The target is a DUF433 domain-containing protein from a Chloroflexota bacterium. Its binding site combines a helical surface, bearing a tryptophan and several acidic side chains, with loops that supply histidine, lysine and arginine.

Target sequence: MSGNGRHLLGRYIVADPAICHGKPTFRGTRIMVWQVLDMLAEGLAWETIIEECHNSIGKDAIAEAIKLSGQAFIMHADEFALEPVAA

Starting design, a 94-residue minibinder: SIKEVIEAYRNLVIGGEEGTSLYELAKPYASLERKIKLAMLVDSWNDAREDYQKAKAKGEEAVDKFKKDNAFNIGFFRNQLKSIIEELEKEYLQ

Predicted starting complex, target first:
């Protein structure tokens, strides 16, 4: 099965151009990874996040999202400079 | 002004204008954390708005499907906008 531009980023996370314009989402949902990370950053417990997502994702999916995001940050850290330092 | 920023957040609707100018208008009042959240929110909002416009062009059945498929995201966006407005009002208007 070949999806045009569809990429499995992990066991639970996919980038599919037909879903949220290719932003990383949890497989089988339209829930974007960034939304779950934002809920974590706001201090929501994992069980609360799962309830907000109507039990469509589990703790393994949340853990994968965190790990993949950490890896992406390490690989692309220099792209995260919001204000360049004047020389 | 901060009042212009708060008004812009209140007027952000899925069928209206793009959220890109909101980022530029809000930038002087944003902490780093708020800038990060605003960038992701505006980008995702513009995607949803584009999809809504496509559904609207196809007809009422497509719009109904859009609303069903995006119910979680629309609710999420509305809650985030409400939270940002409340935070800004508390911080700057007291």
């Amino acid at each position: 099965m070949s999806g045009n531009g569809r990429h499995l980023l992990g066991r639970y996370i996919v980038a599919d151009p037909a879903i949220c314009h290719g932003k990383p989402t949890f497989r089988g949902t339209r829930i974007m990874v960034w939304q779950v990370l934002d809920m974590l950053a706001e201090g929501l417990a994992w069980e609360t996040i799962i309830e907000e997502c109507h039990n469509s994702i589990g703790k393994d999916a949340i853990a994968e999202a965190i790990k993949l995001s950490g890896q992406a940050f390490i690989m692309h850290a220099d792209e995260f400079a919001l204000e360049p330092v004047a020389a | 002004s901060i009042k212009e920023v708060i008004e812009a957040y209140r007027n952000l609707v899925i069928g209206g204008e793009e959220g890109t100018s909101l980022y530029e208008l809000a930038k002087p009042y944003a902490s780093l954390e708020r800038k990060i959240k605003l960038a992701m929110l505006v980008d995702s909002w513009n995607d949803a708005r584009e999809d809504y416009q496509k559904a609207k062009a196809k007809g009422e059945e497509a719009v109904d499907k859009f609303k069903k498929d995006n119910a979680f995201n629309i609710g999420f966006f509305r809650n985030q906008l409400k939270s940002i407005i409340e935070e800004l009002e508390k911080e700057y208007l007291q």

Every structure and binding outcome described here is computed, not measured.

The binder starts out using its third and fourth helices. Its Met40, Ser44 and Phe76 gather around target Trp34, while its acidic Asp43, Asp47, Glu50 and Asp51 face the target loop carrying His21 and Lys23. All edits are to the binder, and each variant is compared with the current lead, initially the starting design.

Variant 1 is Leu32→Tyr/Leu41→Tyr/Phe72→Ile. Leu32 rests on target Leu82, Leu41 grazes target Trp34, and Phe72 lies against target Ile31 and Cys53. Predicted affinity is lower. No reliable binding pose emerges; isoleucine may cover less surface than the ring it replaces, but either tyrosine could also be responsible.

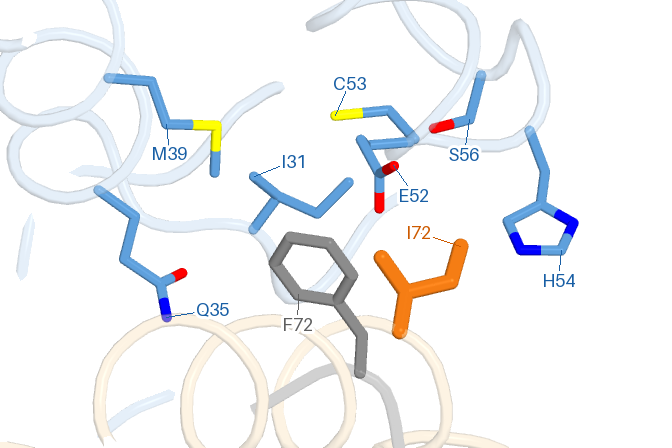
Phe72→Ile near target Ile31 and Cys53, with the old side chain gray, the new one orange and target residues blue. Each close-up shows one of several predicted models, with close polar atoms joined by dashes; the text follows the consensus of the predictions, so the two can differ.

Variant 2, Lys37→Asn/Asp51→Asn/Phe72→Thr, changes Phe72 again, along with the lysine that forms salt bridges to target Asp38 and Glu42 and an aspartate hydrogen-bonded to target His21. Predicted binding is sharply reduced. The binder's placement becomes uncertain, plausibly because two charges and an aromatic contact disappear together.

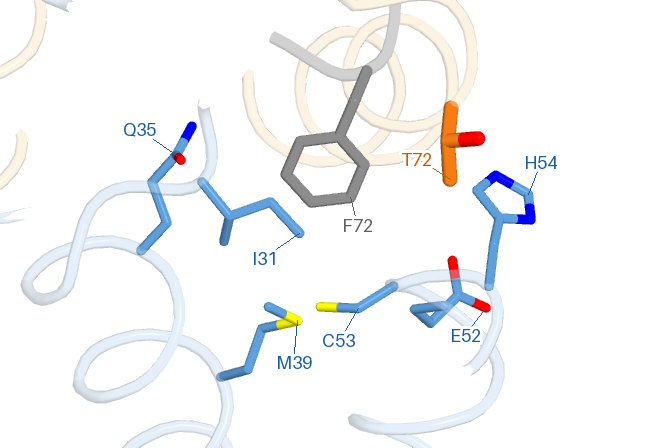
Phe72→Thr, overlaid on the lead's pose, near target Ile31 and Cys53.

Variant 3 makes Lys37→Pro/Asp51→Val in helix 3, at the same partners of the target's acidic pair and His21. Predicted affinity is far lower. The complex has no dependable geometry. Neither new side chain can make the old polar bonds, and proline may also distort the helix.

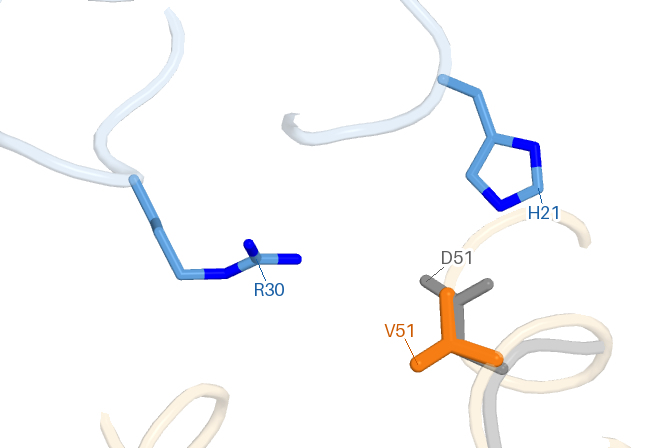
Asp51→Val, overlaid on the lead's pose, beside target His21 and Arg30.

In variant 4, Leu32→Tyr/Glu50→Val replaces residues lying against target Leu82 and His21, respectively. Predicted binding is essentially unchanged, and the edits are not kept. Tyr32 has no consistent partner, Val50 still meets His21, and binder Asp51 gains a salt bridge to target Arg30. Position 50 may not need its charge, although gains and losses could be cancelling.

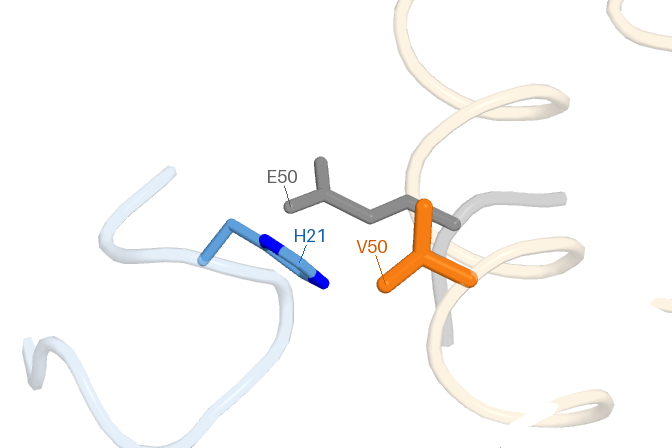
Glu50→Val beside target His21.

Variant 5 carries Leu41→Thr/Asp69→Glu/Asn70→Ile. Leu41 brushes target Trp34; in helix 4, Asp69 just reaches target Arg30, and Asn70 hydrogen-bonds to it. The result is much lower predicted affinity. With no trustworthy pose, the cause is open, though isoleucine cannot reproduce the asparagine's side-chain hydrogen bond.

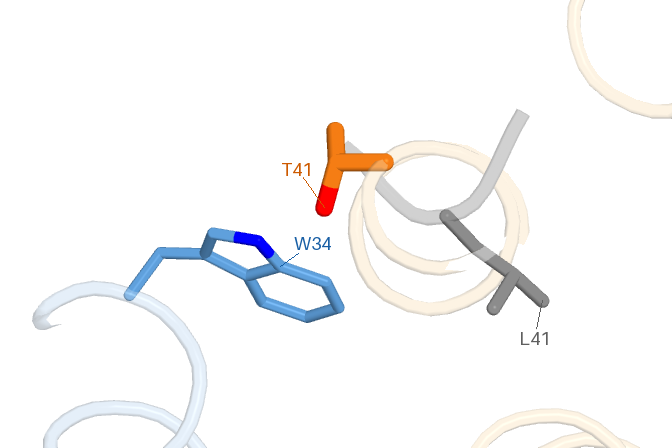
Leu41→Thr, overlaid on the lead's pose, beside target Trp34.

Variant 6 is Asp47→His/Phe76→Leu. Asp47 pairs with target Lys23 and meets His21 through packing and a backbone hydrogen bond, while Phe76 spans target Trp34, Gln35 and Met39. Predicted binding is greatly reduced. The binder cannot be placed reliably, which could reflect the missing negative charge, the smaller hydrophobic side chain, or both.

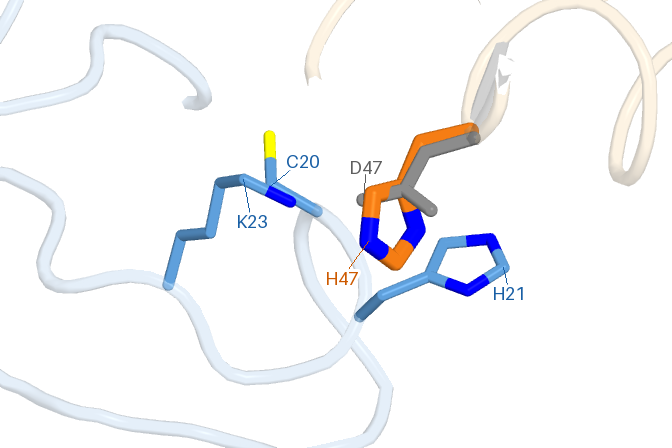
Asp47→His, overlaid on the lead's pose, near target Cys20, His21 and Lys23.

Variant 7, Leu41→Tyr/Asp47→Gln, revisits the light contact with target Trp34 and the salt bridge to target Lys23. Predicted affinity is far lower, and no clear pose forms. Glutamine is polar but neutral, so charge may matter at position 47, although the bulky tyrosine confounds that reading.

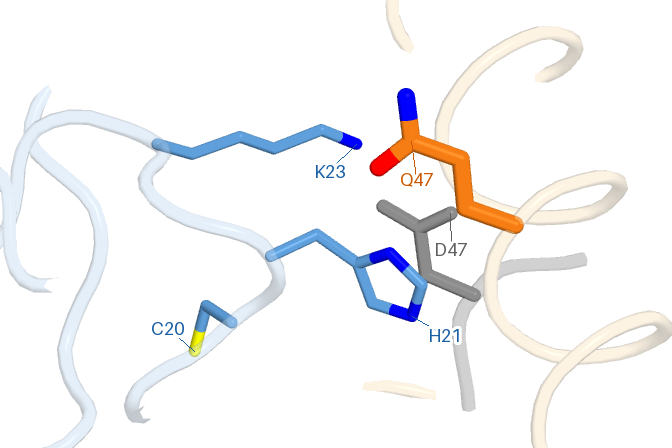
Asp47→Gln near target Cys20, His21 and Lys23.

Variant 8 combines Arg34→Gln/Met40→Asp/Ser44→Leu. Binder Arg34 has no persistent contact, whereas Met40 and Ser44 both touch target Trp34, the serine also through a hydrogen bond. Predicted binding is strongly reduced, leaving the interface undefined. A carboxylate is probably a poor substitute for methionine against the indole ring, and leucine may crowd the serine's space.

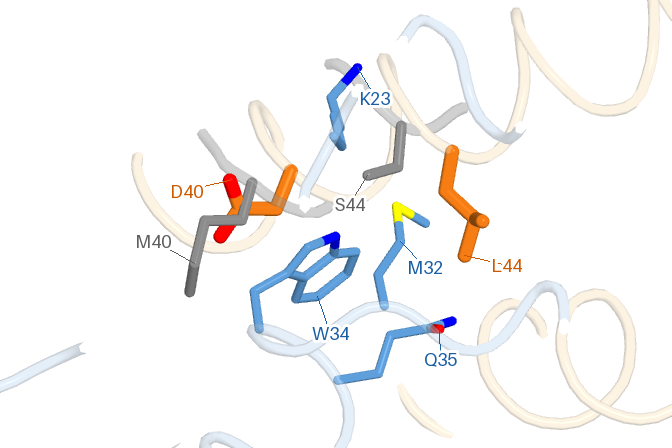
Ser44→Leu and Met40→Asp near target Lys23, Met32, Trp34 and Gln35.

Variant 9 is Asp43→Asn/Glu50→Tyr/Asn73→Ala. Asp43 forms a salt bridge with target Lys23, Glu50 leans on target His21, and Asn73 hydrogen-bonds to target Gln35 and the Arg30 backbone. Predicted affinity is lower. The new contacts cannot be read with confidence; losing the Asn73 bonds is one plausible cause.

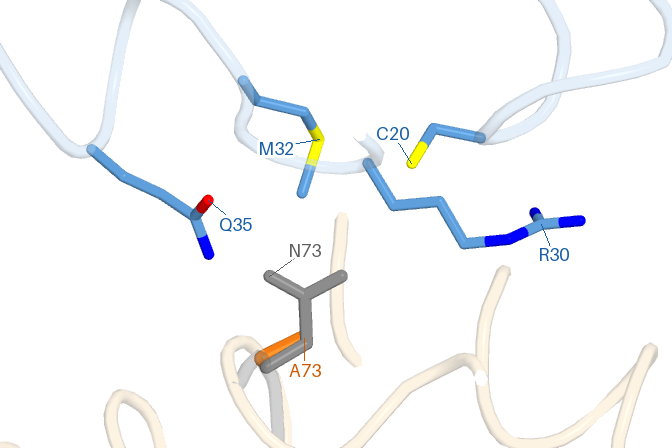
Asn73→Ala near target Arg30, Met32 and Gln35.

Variant 10, Ala30→Leu/Asp43→Ser, edits a loop residue with no regular target contact and one of the aspartates paired with target Lys23. Predicted affinity is much higher, and this becomes the current lead. Ser43 hydrogen-bonds to Lys23, while Leu30 still has no partner. Binder Lys37 now also packs against target Asp38, and binder Phe77 against target Met32 and Trp34. The smaller serine may let the helices settle closer, or leucine may steady the loop; neither edit is tested alone.

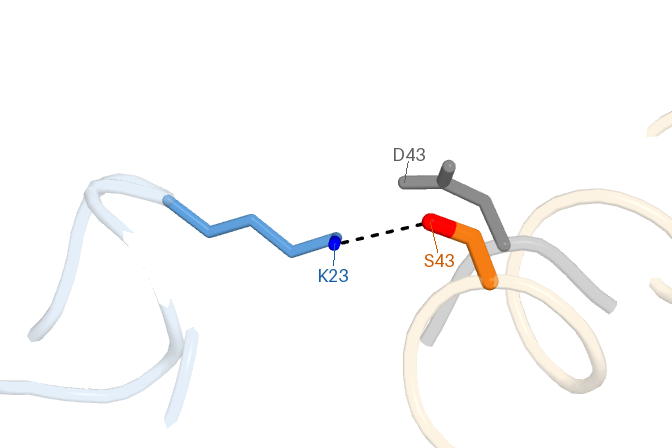
Asp43→Ser beside target Lys23.

Variant 11 places Glu4→Asp/Gln53→Leu/Lys68→Glu in helices 1, 3 and 4, at positions without lasting target contacts. Predicted binding is reduced. The replacements make none either, so contacts do not explain the decline.

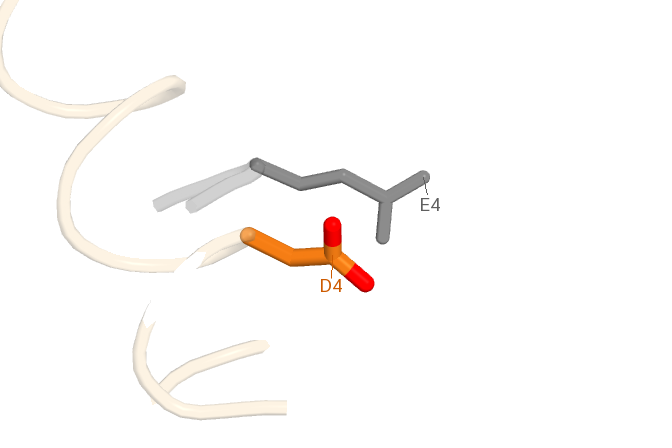
Glu4→Asp, with no target residue close enough to draw.

Variant 12 is Leu41→Phe/Ser43→Phe. In the current lead, Leu41 sits against target Trp34 and Ser43 bonds to target Lys23. Predicted affinity is far lower. Both rings only skim those partners. Binder Lys37 loses its packing and salt bridge with target Asp38, which binder Phe76 and Gln80 now contact, and binder Phe77 leaves target Met32. The added bulk seems to shift the binder across the site.

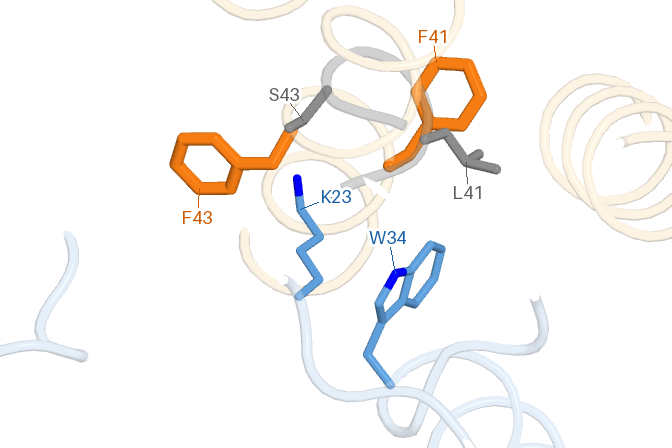
Ser43→Phe and Leu41→Phe beside target Lys23 and Trp34.

Variant 13, Asp64→Glu/Lys68→Glu/Asn79→Ser, alters helix 4 residues that do not consistently reach the target. Predicted binding is improved, and all three edits join the current lead. The new residues also lack steady contacts, leaving the gain unexplained at the interface.

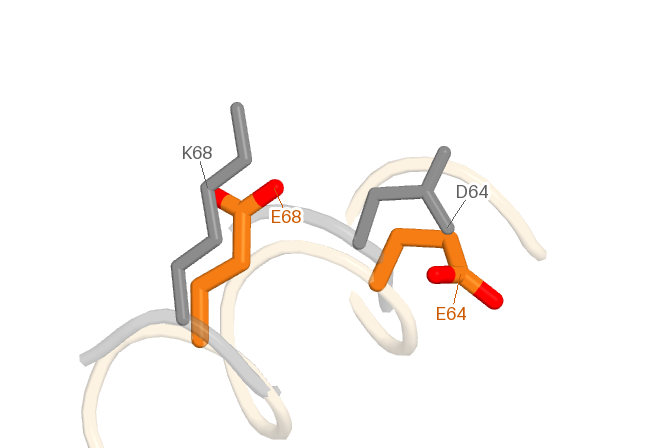
Asp64→Glu and Lys68→Glu, with no target residue close enough to draw.

Variant 14 makes Glu4→Asp/Gln53→Leu/Ala71→Asn, again at positions with no stable target partner. Predicted affinity is higher, making this the current lead. The edited residues gain no partners, but binder Asp51 recovers the packing against target His21 seen at the start, suggesting an indirect effect. Every edit from variant 11 is now carried forward, so their effect appears to depend on the surrounding sequence.

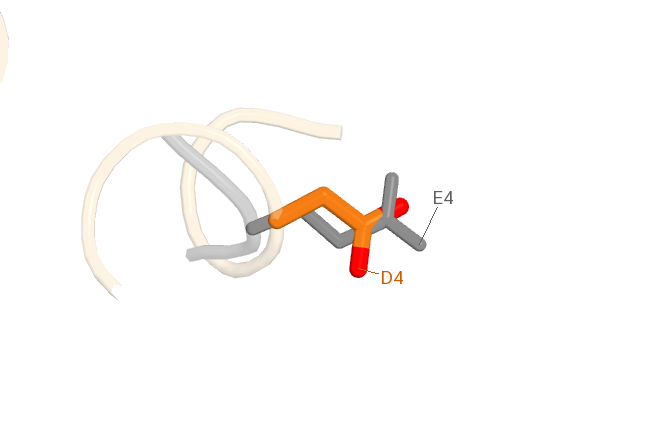
Glu4→Asp, shown without target residues because none is nearby.

Variant 15 is Leu32→Asp/Met40→Asp/Ser44→Asn. Leu32 touches target Leu82, Met40 covers target Trp34, and Ser44 nestles against target Met32 and Trp34, hydrogen-bonding to the latter. Predicted binding is severely reduced, with no convincing pose. As in variant 8, charge at a hydrophobic contact and a larger residue at position 44 are both suspects.

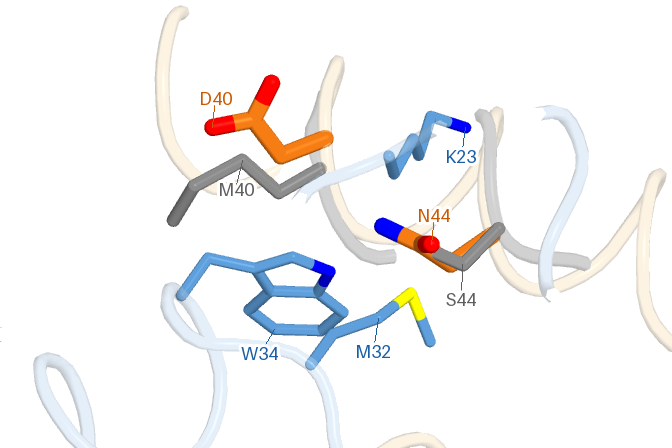
Ser44→Asn and Met40→Asp near target Lys23, Met32 and Trp34.

Variant 16, Leu41→Trp/Ser44→Trp/Phe72→Lys, replaces two neighbors of target Trp34 and the ring lying on target Ile31 and Cys53. Predicted affinity is much lower. The binder finds no well-defined position; the tryptophans probably overfill the space, and lysine likely suits the nonpolar patch poorly.

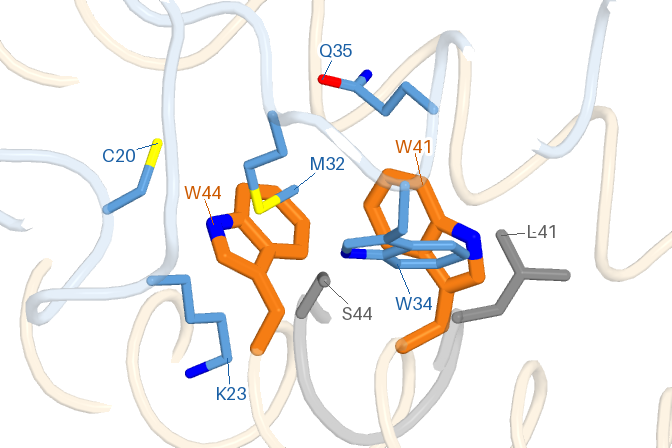
Ser44→Trp and Leu41→Trp near target Met32, Trp34 and Gln35.

The best design is variant 14, with far higher predicted affinity than the start. It carries Glu4→Asp/Ala30→Leu/Asp43→Ser/Gln53→Leu/Asp64→Glu/Lys68→Glu/Ala71→Asn/Asn79→Ser.

Final sequence: SIKDVIEAYRNLVIGGEEGTSLYELAKPYLSLERKIKLAMLVSSWNDAREDYLKAKAKGEEAVEKFKEDNNFNIGFFRSQLKSIIEELEKEYLQ

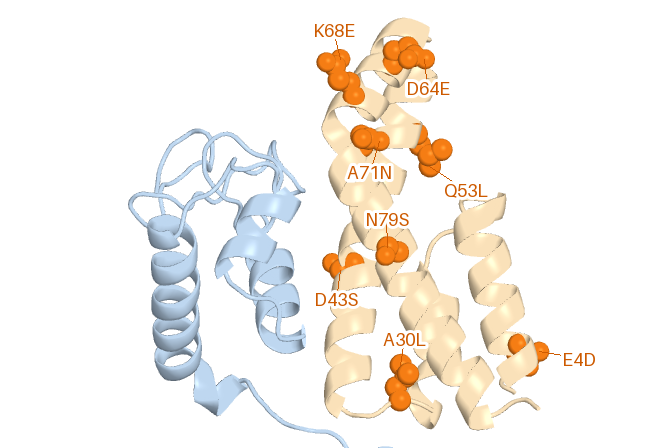
The final complex, with the target pale blue, the binder pale orange and side chains that differ from the start as orange spheres.

The predictions favor a binder that surrounds target Trp34 with hydrophobic Met40, Leu41, Phe76 and Phe77 and a small, hydrogen-bonding Ser44, while its Phe72 covers target Ile31 and Cys53. Around this core they favor complementary polar groups: basic Arg34 and Lys37 toward the target's Asp38 and Glu42 patch, Ser43 and acidic Asp47 toward target Lys23, Asp51 toward target His21 and Arg30, and the amides of Asn70 and Asn73 toward target Arg30 and Gln35. Binder positions 32 and 50 appear to allow some variation.

They disfavor variants with aromatic bulk at binder positions 41 or 43, larger residues at 44, aspartate at 40, lost charges at 37, 47 or 51, or lost rings at 72 or 76. Because the edits always come in groups, each of these single-position preferences remains an inference.